A nanobody against a bacterial RelE/StbE family toxin

The target, an mRNA interferase from a type II toxin-antitoxin system, has the sequence: MVLYKTPSFIRAAKQLIKKNPYISNDFKNTLEKLAEDPFDAQLKTHKLKGRLFGSYACSVNYEIRIIFQLIKDDDKREKIILFEGIGTHDNVY

The starting binder, a nanobody of 114 residues, has the sequence: QVQLVESGGGLVQAGGSLRLSCAASGSTSPSYFMGWYRQAPGKQRELVAAIIGGTRRIYADSVKGRFTLSRDNAKNTVYLQMNSLKPEDTAVYYCNVIIGGSYWGQGTQVTVSS

The two are predicted to dock like this:
């Protein structure tokens, strides 16, 4: 999997970790699992509804979610994860 | 905050052309992702074409050589030129823009008749 991080995702992740340093290891582990298999059972990945239809969410921990899209580039035979946002349940949905 | 205006859909004969546009307003940030998805009746939404990070263009195999994605940075607008249309291209086309957050258009119907 190839990871694409939007500038807004990078800023949100940095701010979240600055305020909550205890999630840093969970965040790193989550990105590693996503790169390996976005449907790994521990990620609890699911499709979103409503205004975020077309996107997925996974869990960093019980509180923090990452929102992303899965994109397939057949020309390069690559699977892409495009990160859209990160935060608490209420802040990302 | 950010608003998307989609246009250019409609009814066209097979072999014809349409040009879709999607203008993003309400943001001063450059769009990181601009793309088009489509959903035909009874099918899942699929990527048609996209620009990621301003440089990487992706096209679905089913539209390569027929569809061309372009953008106008000054207007923060993405265009999809659809040539040699086939009945299989019939779908609702959705613009997706990521600019501080992810935004989806309301959808525009494209119908290609035999």
């Amino acid at each position: 999997m190839v990871l694409y991080k939007t500038p807004s995702f990078i800023r949100a992740a940095k701010q979240l970790i600055k305020k909550n340093p205890y999630i840093s290891n969970d965040f790193k582990n989550t990105l590693e699992k996503l790169a390996e298999d976005p449907f790994d059972a521990q990620l609890k990945t699911h499709k979103l509804k409503g205004r975020l239809f077309g996107s997925y969410a996974c869990s960093v921990n019980y509180e923090i979610r990452i929102i992303f899209q899965l994109i397939k580039d057949d020309d390069k035979r690559e699977k892409i994860i495009l990160f859209e946002g990160i935060g608490t349940h209420d802040n990302v949905y | 905050q950010v608003q998307l205006v989609e246009s250019g859909g409609g009814l066209v004969q097979a072999g014809g052309s349409l040009r879709l546009s999607c203008a993003a307003s309400g943001s001063t940030s450059p769009s990181y992702f601009m793309g088009w998805y489509r959903q035909a009746p009874g099918k899942q939404r699929e990527l048609v074409a996209a620009i990621i990070g301003g440089t990487r263009r992706i096209y679905a195999d089913s539209v390569k050589g027929r569809f061309t994605l372009s953008r106008d940075n000054a207007k923060n607008t993405v265009y999809l030129q659809m040539n040699s249309l086939k009945p299989e291209d019939t779908a609702v086309y959705y613009c997706n823009v990521i600019i501080g957050g992810s935004y989806w258009g309301q959808g525009t119907q494209v119908t290609v008749s035999s």

The site on the target centers on strands carrying Tyr4, Gln69, Ile71, Ile80, Leu82 and Glu84. Around them lie Thr6 and the helical Pro7 and Ser8, a loop bearing Leu52, Phe53 and Ser55, and a largely acidic stretch from Asp73 to Glu78. Residues are numbered sequentially along each chain, not by an antibody scheme. Nothing here is measured: every structure and every effect on binding is a computed prediction. Each design is compared with the working design, the best one up to that point.

The first mutation, I98Y in CDR3, is predicted to impair binding. The binder's Ile98 lies against the target's Thr6, Leu82 and Glu84. Tyrosine leaves Leu82 and forms hydrogen bonds to Thr6, Ser8 and the backbone of Glu84. These bring no net benefit, perhaps because a large ring with a polar tip fits here less well than an aliphatic side chain. Ile98 stays.

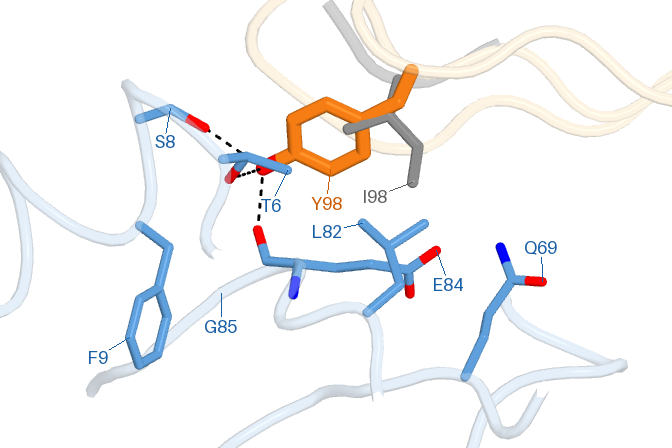
I98Y near the target's Thr6, Ser8, Leu82 and Glu84, with the old side chain in gray, the new one in orange and target residues in blue. Dashes in these pictures mark polar contacts in a single prediction; the text goes by what most predictions agree on, which may be fewer bonds.

Predicted binding after R56I, in CDR2, is much weaker. The binder's Arg56 forms salt bridges with the target's Asp73 and Glu78 and a hydrogen bond to Tyr4, although it sits near the like-charged Lys76. With isoleucine, the nanobody cannot be placed reliably on the target. A short, uncharged side chain presumably leaves the acidic residues without a partner, and Arg56 is retained.

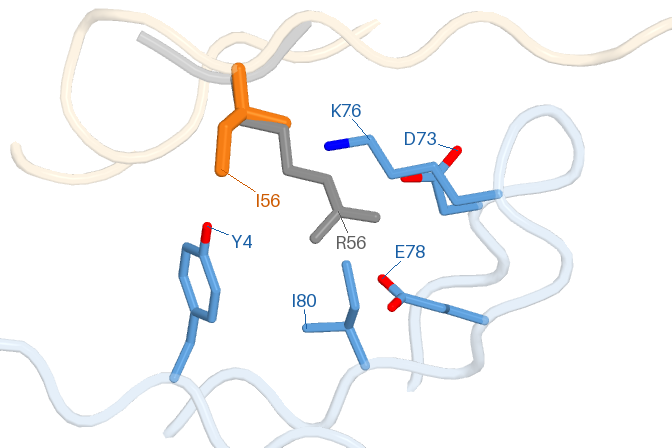
R56I with the target's Tyr4, Asp73, Lys76 and Glu78.

Owing to S31I and Y32E in CDR1, together with S102K in CDR3, the modelled complex strengthens. Binder residue 31 makes no lasting contact in either form. Tyr32 lies across target residues 4 to 7 and Leu82, whereas glutamate shifts toward the helix, hydrogen bonding to Thr6 and Ser8 and pairing with Arg11. Ser102 merely touches the target's Glu84, but lysine forms a salt bridge with it, reaches Leu52 and hydrogen bonds to Ser55. Better charge matching plausibly outweighs the loss of the hydrogen bond from Arg56 to Tyr4, though the credit cannot be divided. All three mutations enter the working design.

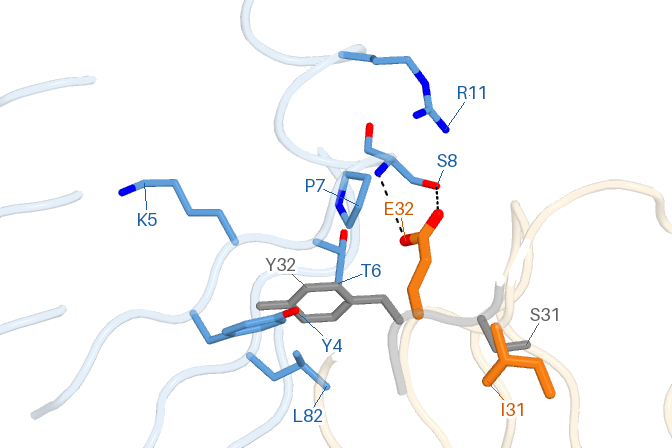
Y32E and S31I with the target's Thr6, Pro7, Ser8 and Arg11.

For E32T, F33M and K102Y together, the expected direction of binding is sharply downward. The binder's Thr32 keeps only a contact with the target's Thr6. Met33 touches Leu82 but not Ile71, whereas phenylalanine covers both. Tyr102 reaches the backbone of the target's Val92 but cannot form the salt bridge to Glu84, and the binder's Trp104 loses its hold on the target's Phe53. Any of these losses could contribute, and the design is set aside.

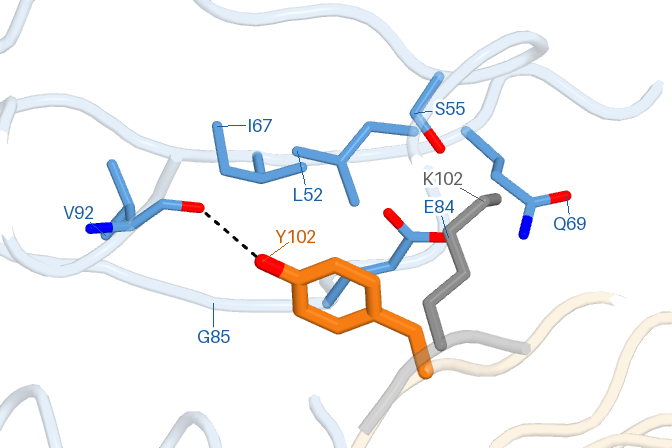
K102Y with the target's Leu52, Ser55, Glu84 and Val92.

Variant I52V behaves in the prediction much like the working design. Both side chains at this CDR2 position rest against the target's Tyr4, so the extra carbon of isoleucine seems to matter little. With nothing gained, Ile52 stays.

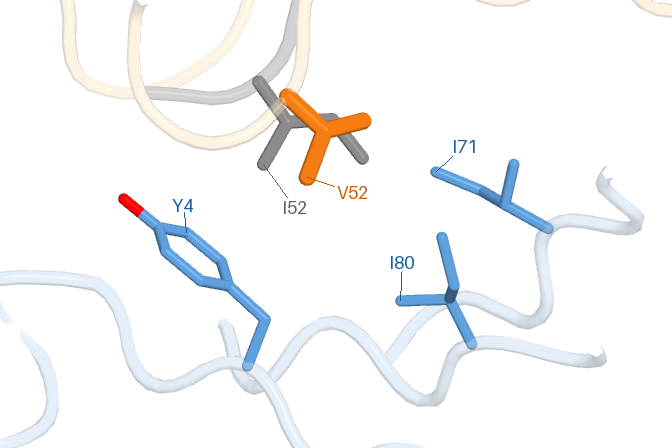
I52V with the target's Tyr4, Ile71 and Ile80.

G53V, at the next position in CDR2, is predicted to improve binding. The glycine only grazes the target's Tyr4, and valine has no persistent contact of its own. The gains appear in its neighbors: the binder's Ile52 now meets Ile80, Thr55 settles against Tyr4, and Arg56 recovers its hydrogen bond to Tyr4. Replacing a flexible glycine may hold the loop in a shape that suits this surface. Val53 joins the working design.

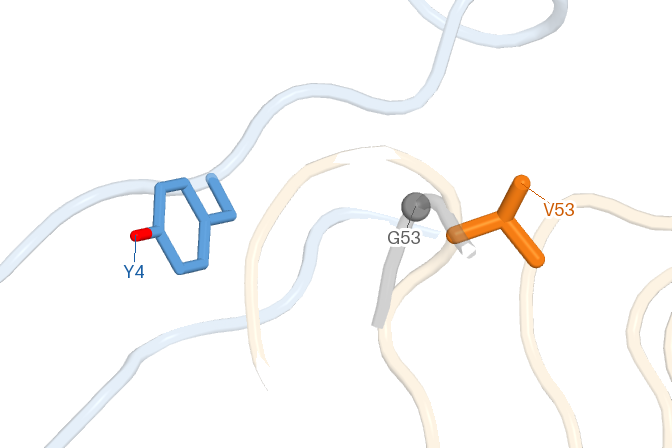
G53V with the target's Tyr4.

Modelled binding after N96D, in CDR3, is about the same. Aspartate preserves the hydrogen bond that the binder's Asn96 makes to the target's Gln69. It also puts a negative charge near Glu84, and the binder's Lys102 loses touch with Ser55, yet neither carries an evident net cost. Asn96 is kept.

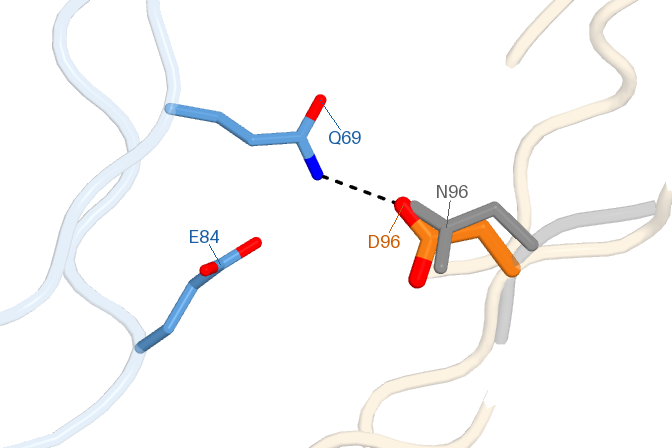
N96D with the target's Gln69 and Glu84.

With R56Q, I98N and K102Y combined, the complex is predicted to weaken greatly. The binder gives up the positive charges facing the target's Asp73, Glu78 and Glu84, and a polar amide replaces the isoleucine beside Leu82. No dependable arrangement of the two proteins emerges, so the new contacts cannot be described. The result resembles that of R56I, but no single mutation can be blamed, and none is adopted.

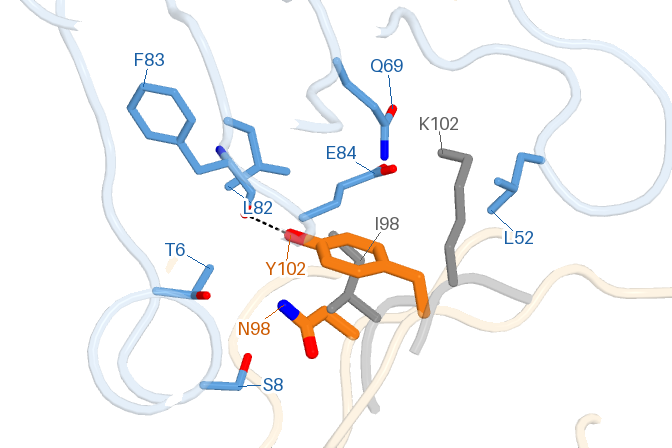
K102Y and I98N with the target's Leu52, Leu82 and Glu84.

For E32T alone, the computed trend in binding is steeply downward. The binder's Glu32 hydrogen bonds to the target's Thr6 and to both the side chain and backbone of Ser8. Threonine touches Thr6 and Pro7 but makes none of these bonds, and the binder's Asn96 also loses its bond to Gln69. Exposed backbone amides at the start of a helix are good partners for a carboxylate, which may explain why a short, neutral hydroxyl is no substitute. Glu32 stays.

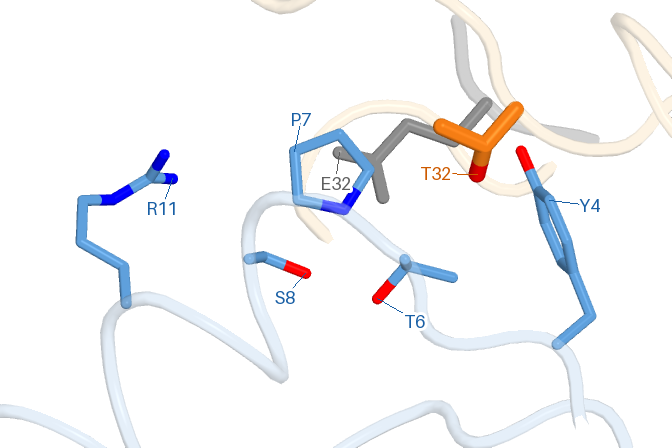
E32T with the target's Thr6, Pro7, Ser8 and Arg11.

The variant carrying E32N, I52M and T55M is predicted to be a severely compromised binder. Its Asn32 touches only the target's Pro7. In CDR2, Met52 exchanges Ile80 for Ile71, Met55 picks up Ile80, and Arg56 comes away from Tyr4 and Ile80. The loss of hydrogen bonds at position 32 echoes E32T, although the methionines may share responsibility. The working design is unchanged.

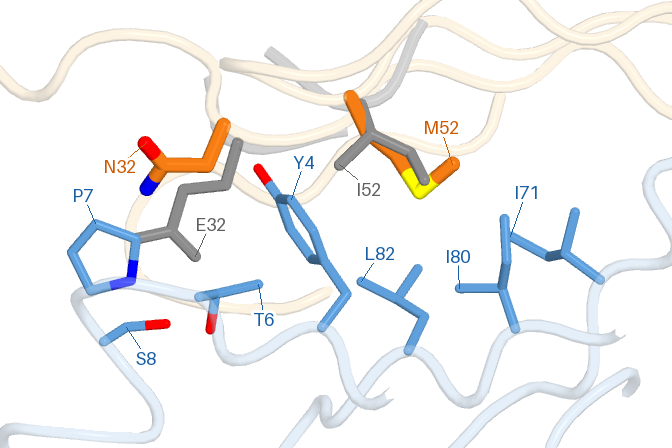
E32N and I52M with the target's Pro7, Ser8, Tyr4, Ile71 and Ile80.

K102F is expected to impair binding. Phenylalanine keeps the binder in contact with the target's Leu52 and Glu84 and adds Ile67, but it forfeits the salt bridge to Glu84 and the hydrogen bond to Ser55. Extra nonpolar contact apparently does not make up for the amino group, so Lys102 remains.

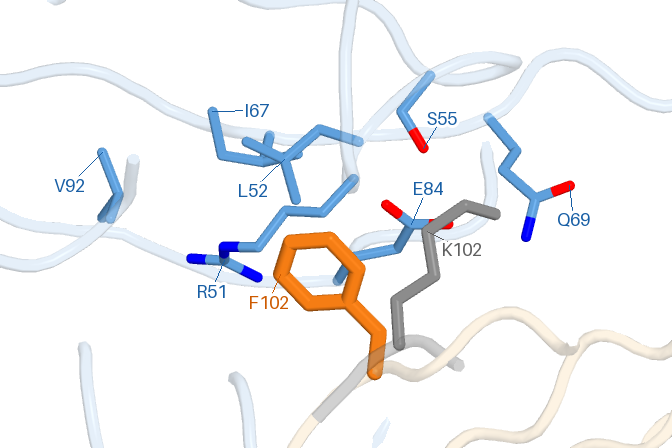
K102F with the target's Leu52, Ser55, Ile67 and Glu84.

Binding after T55I, R56W and K102Y is expected to be far weaker. The binder's Ile55 touches the target's Tyr4, as threonine does. Trp56 retains only Ile80, while Tyr102 spreads over Leu52, Ile67, Glu84 and Gly85 and bonds to the backbone of Val92. The salt bridges to Asp73, Glu78 and Glu84 are all gone, which suggests that aromatic bulk is a poor trade for charge. These mutations are discarded.

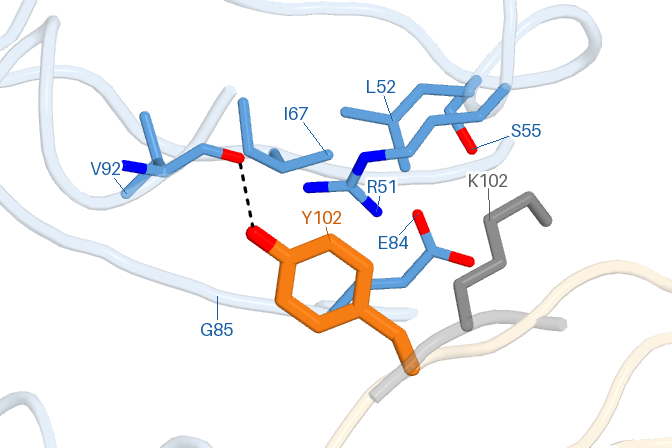
K102Y with the target's Leu52, Ile67, Glu84 and Val92.

Owing to R56K, N96R and I98V, the computed complex weakens. The binder's Lys56 still pairs with the target's Asp73 and Glu78, but lacks arginine's contacts with Tyr4 and Ile80. Arg96 bonds to Ser55, Glu84 and the backbone of Phe53, while the binder's Lys102 loses Ser55 and Glu84, as though displaced. Val98 no longer reaches Leu82. The decline is milder than in designs with a neutral residue 56, consistent with charge being useful there, but its cause is not isolated. None of the three is kept.

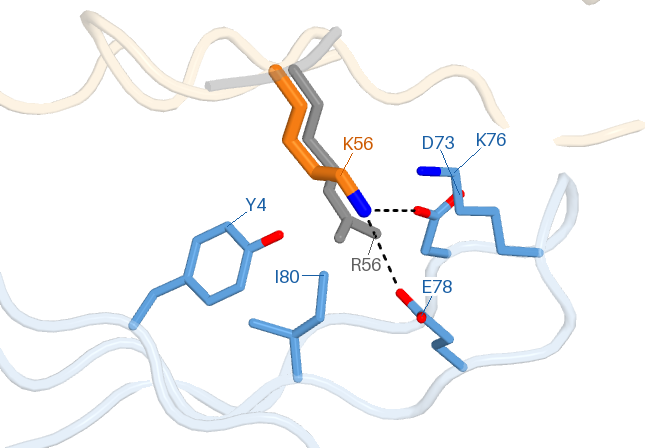
R56K with the target's Tyr4, Asp73, Glu78 and Ile80.

For T28I, E32Y and K102S, the predicted direction of binding is downward. Residue 28 in CDR1 makes no regular contact before or after, and the other mutations restore starting residues. The binder's Tyr32 covers the target's Thr6, Pro7 and Ser8 without hydrogen bonding, and Ser102 offers Glu84 a hydrogen bond in place of a salt bridge. CDR2 also loses contacts with Tyr4 and Ile80. This supports the value of Glu32 and Lys102 as a pair, and the working design stands.

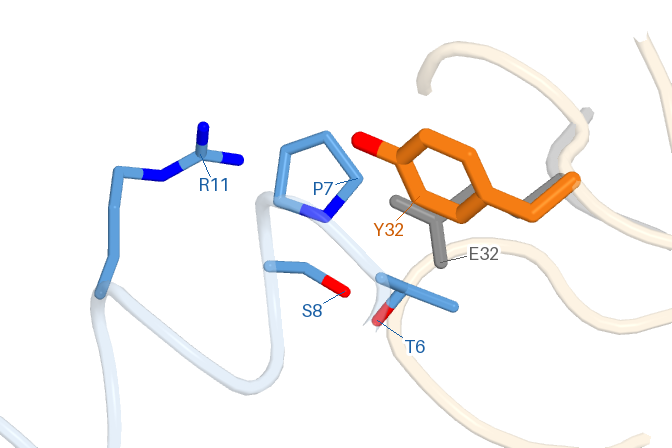
E32Y with the target's Thr6, Pro7 and Ser8.

Variant I98L is modelled as an improved binder. The binder's Ile98 touches the target's Leu82 and Glu84, whereas leucine touches only Glu84, so the contacts do not explain the gain. The result does suggest that losing Leu82 is not in itself the trouble with tyrosine or valine here. Leu98 is carried forward.

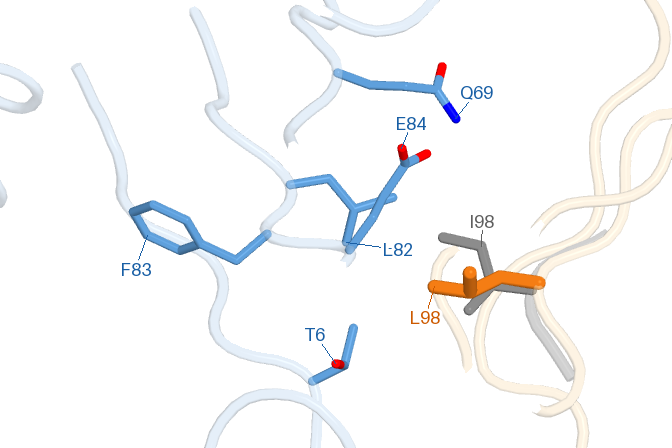
I98L with the target's Leu82 and Glu84.

I58V, in CDR2, makes little difference to predicted binding. Valine keeps the contact with the target's Asp73, and both it and the binder's Ile52 now touch Ile71. The position appears to tolerate either branched side chain, and Ile58 stays.

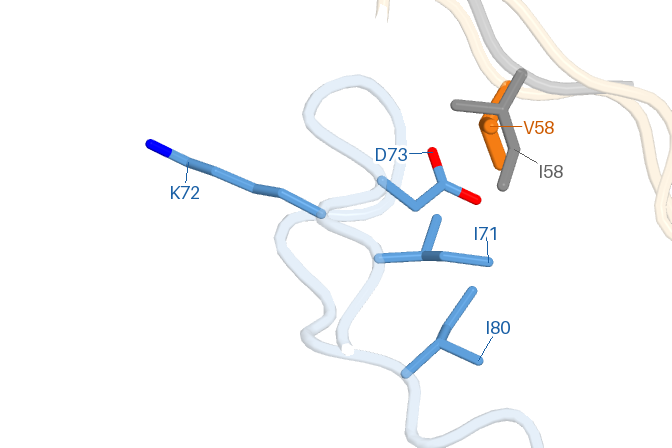
I58V with the target's Ile71 and Asp73.

Predicted binding after F33V, in CDR1, is far weaker. The binder's Phe33 spans the target's Ile71 and Leu82, but valine reaches only Leu82, as methionine does in an earlier design. Small contacts gained and lost elsewhere do not offset this. The ring seems necessary to cover this hydrophobic patch, and it is retained.

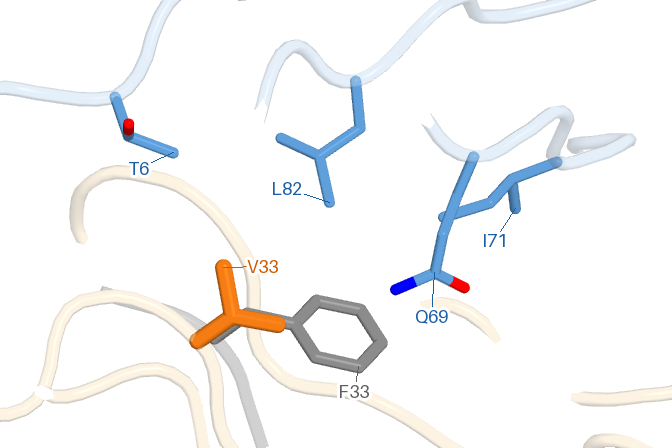
F33V with the target's Ile71 and Leu82.

With K102R, the complex is expected to weaken. Arginine preserves the binder's salt bridge to the target's Glu84 and hydrogen bond to Ser55, and adds bonds to Gln69 and the backbones of Phe53 and Gly54. It does, however, leave Leu52. Of the residues tried here, only lysine combines that nonpolar contact with the salt bridge, which may account for its advantage. Lys102 stays.

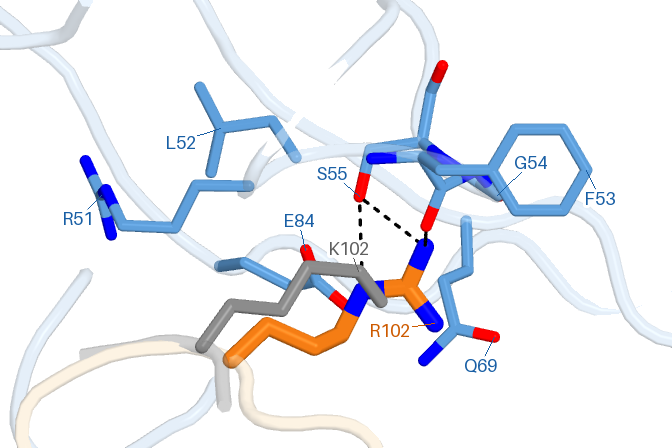
K102R with the target's Leu52, Phe53, Ser55, Gln69 and Glu84.

The best design overall carries S31I, Y32E, G53V, I98L and S102K. It is predicted to bind far better than the starting nanobody, and its interface is modelled with confidence.

Its sequence is: QVQLVESGGGLVQAGGSLRLSCAASGSTSPIEFMGWYRQAPGKQRELVAAIIVGTRRIYADSVKGRFTLSRDNAKNTVYLQMNSLKPEDTAVYYCNVLIGGKYWGQGTQVTVSS

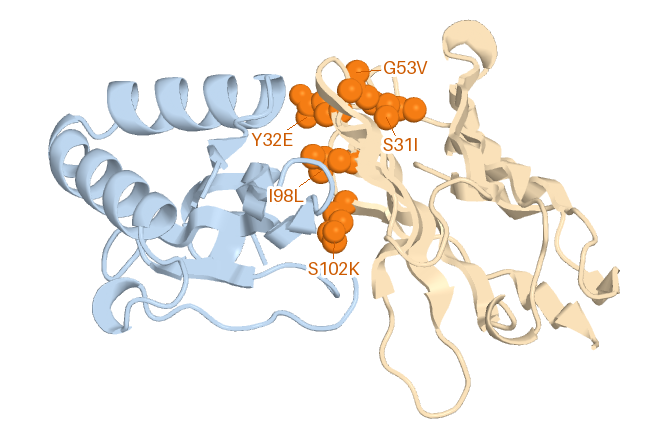
The whole final complex, with the target in pale blue, the binder in pale orange and side chains that differ from the start as orange spheres.

Against this target, the predictions favor a hydrophobic contact flanked by well-placed charges. In the binder, phenylalanine at 33 covers the target's Ile71 and Leu82, glutamate at 32 hydrogen bonds to the helix at Ser8, arginine at 56 pairs with Asp73 and Glu78, and lysine at 102 pairs with Glu84 while lying against Leu52. Valine is preferred to glycine at binder position 53, apparently for loop shape, and leucine is the best residue tried at 98. Positions 52 and 58 accept isoleucine or valine, and 96 accepts asparagine or aspartate opposite the target's Gln69. The binder's framework contributes Tyr37 at Gln69, Arg45 and Trp104 at Phe53, and Lys64 at Asp75, though none of these is varied.

The predictions argue against neutral residues at binder positions 32, 56 and 102, a smaller side chain at 33 and tyrosine at 98. They also caution against prizing hydrogen bonds for their own sake, since Tyr98 and Arg102 each add some and are both expected to bind less well.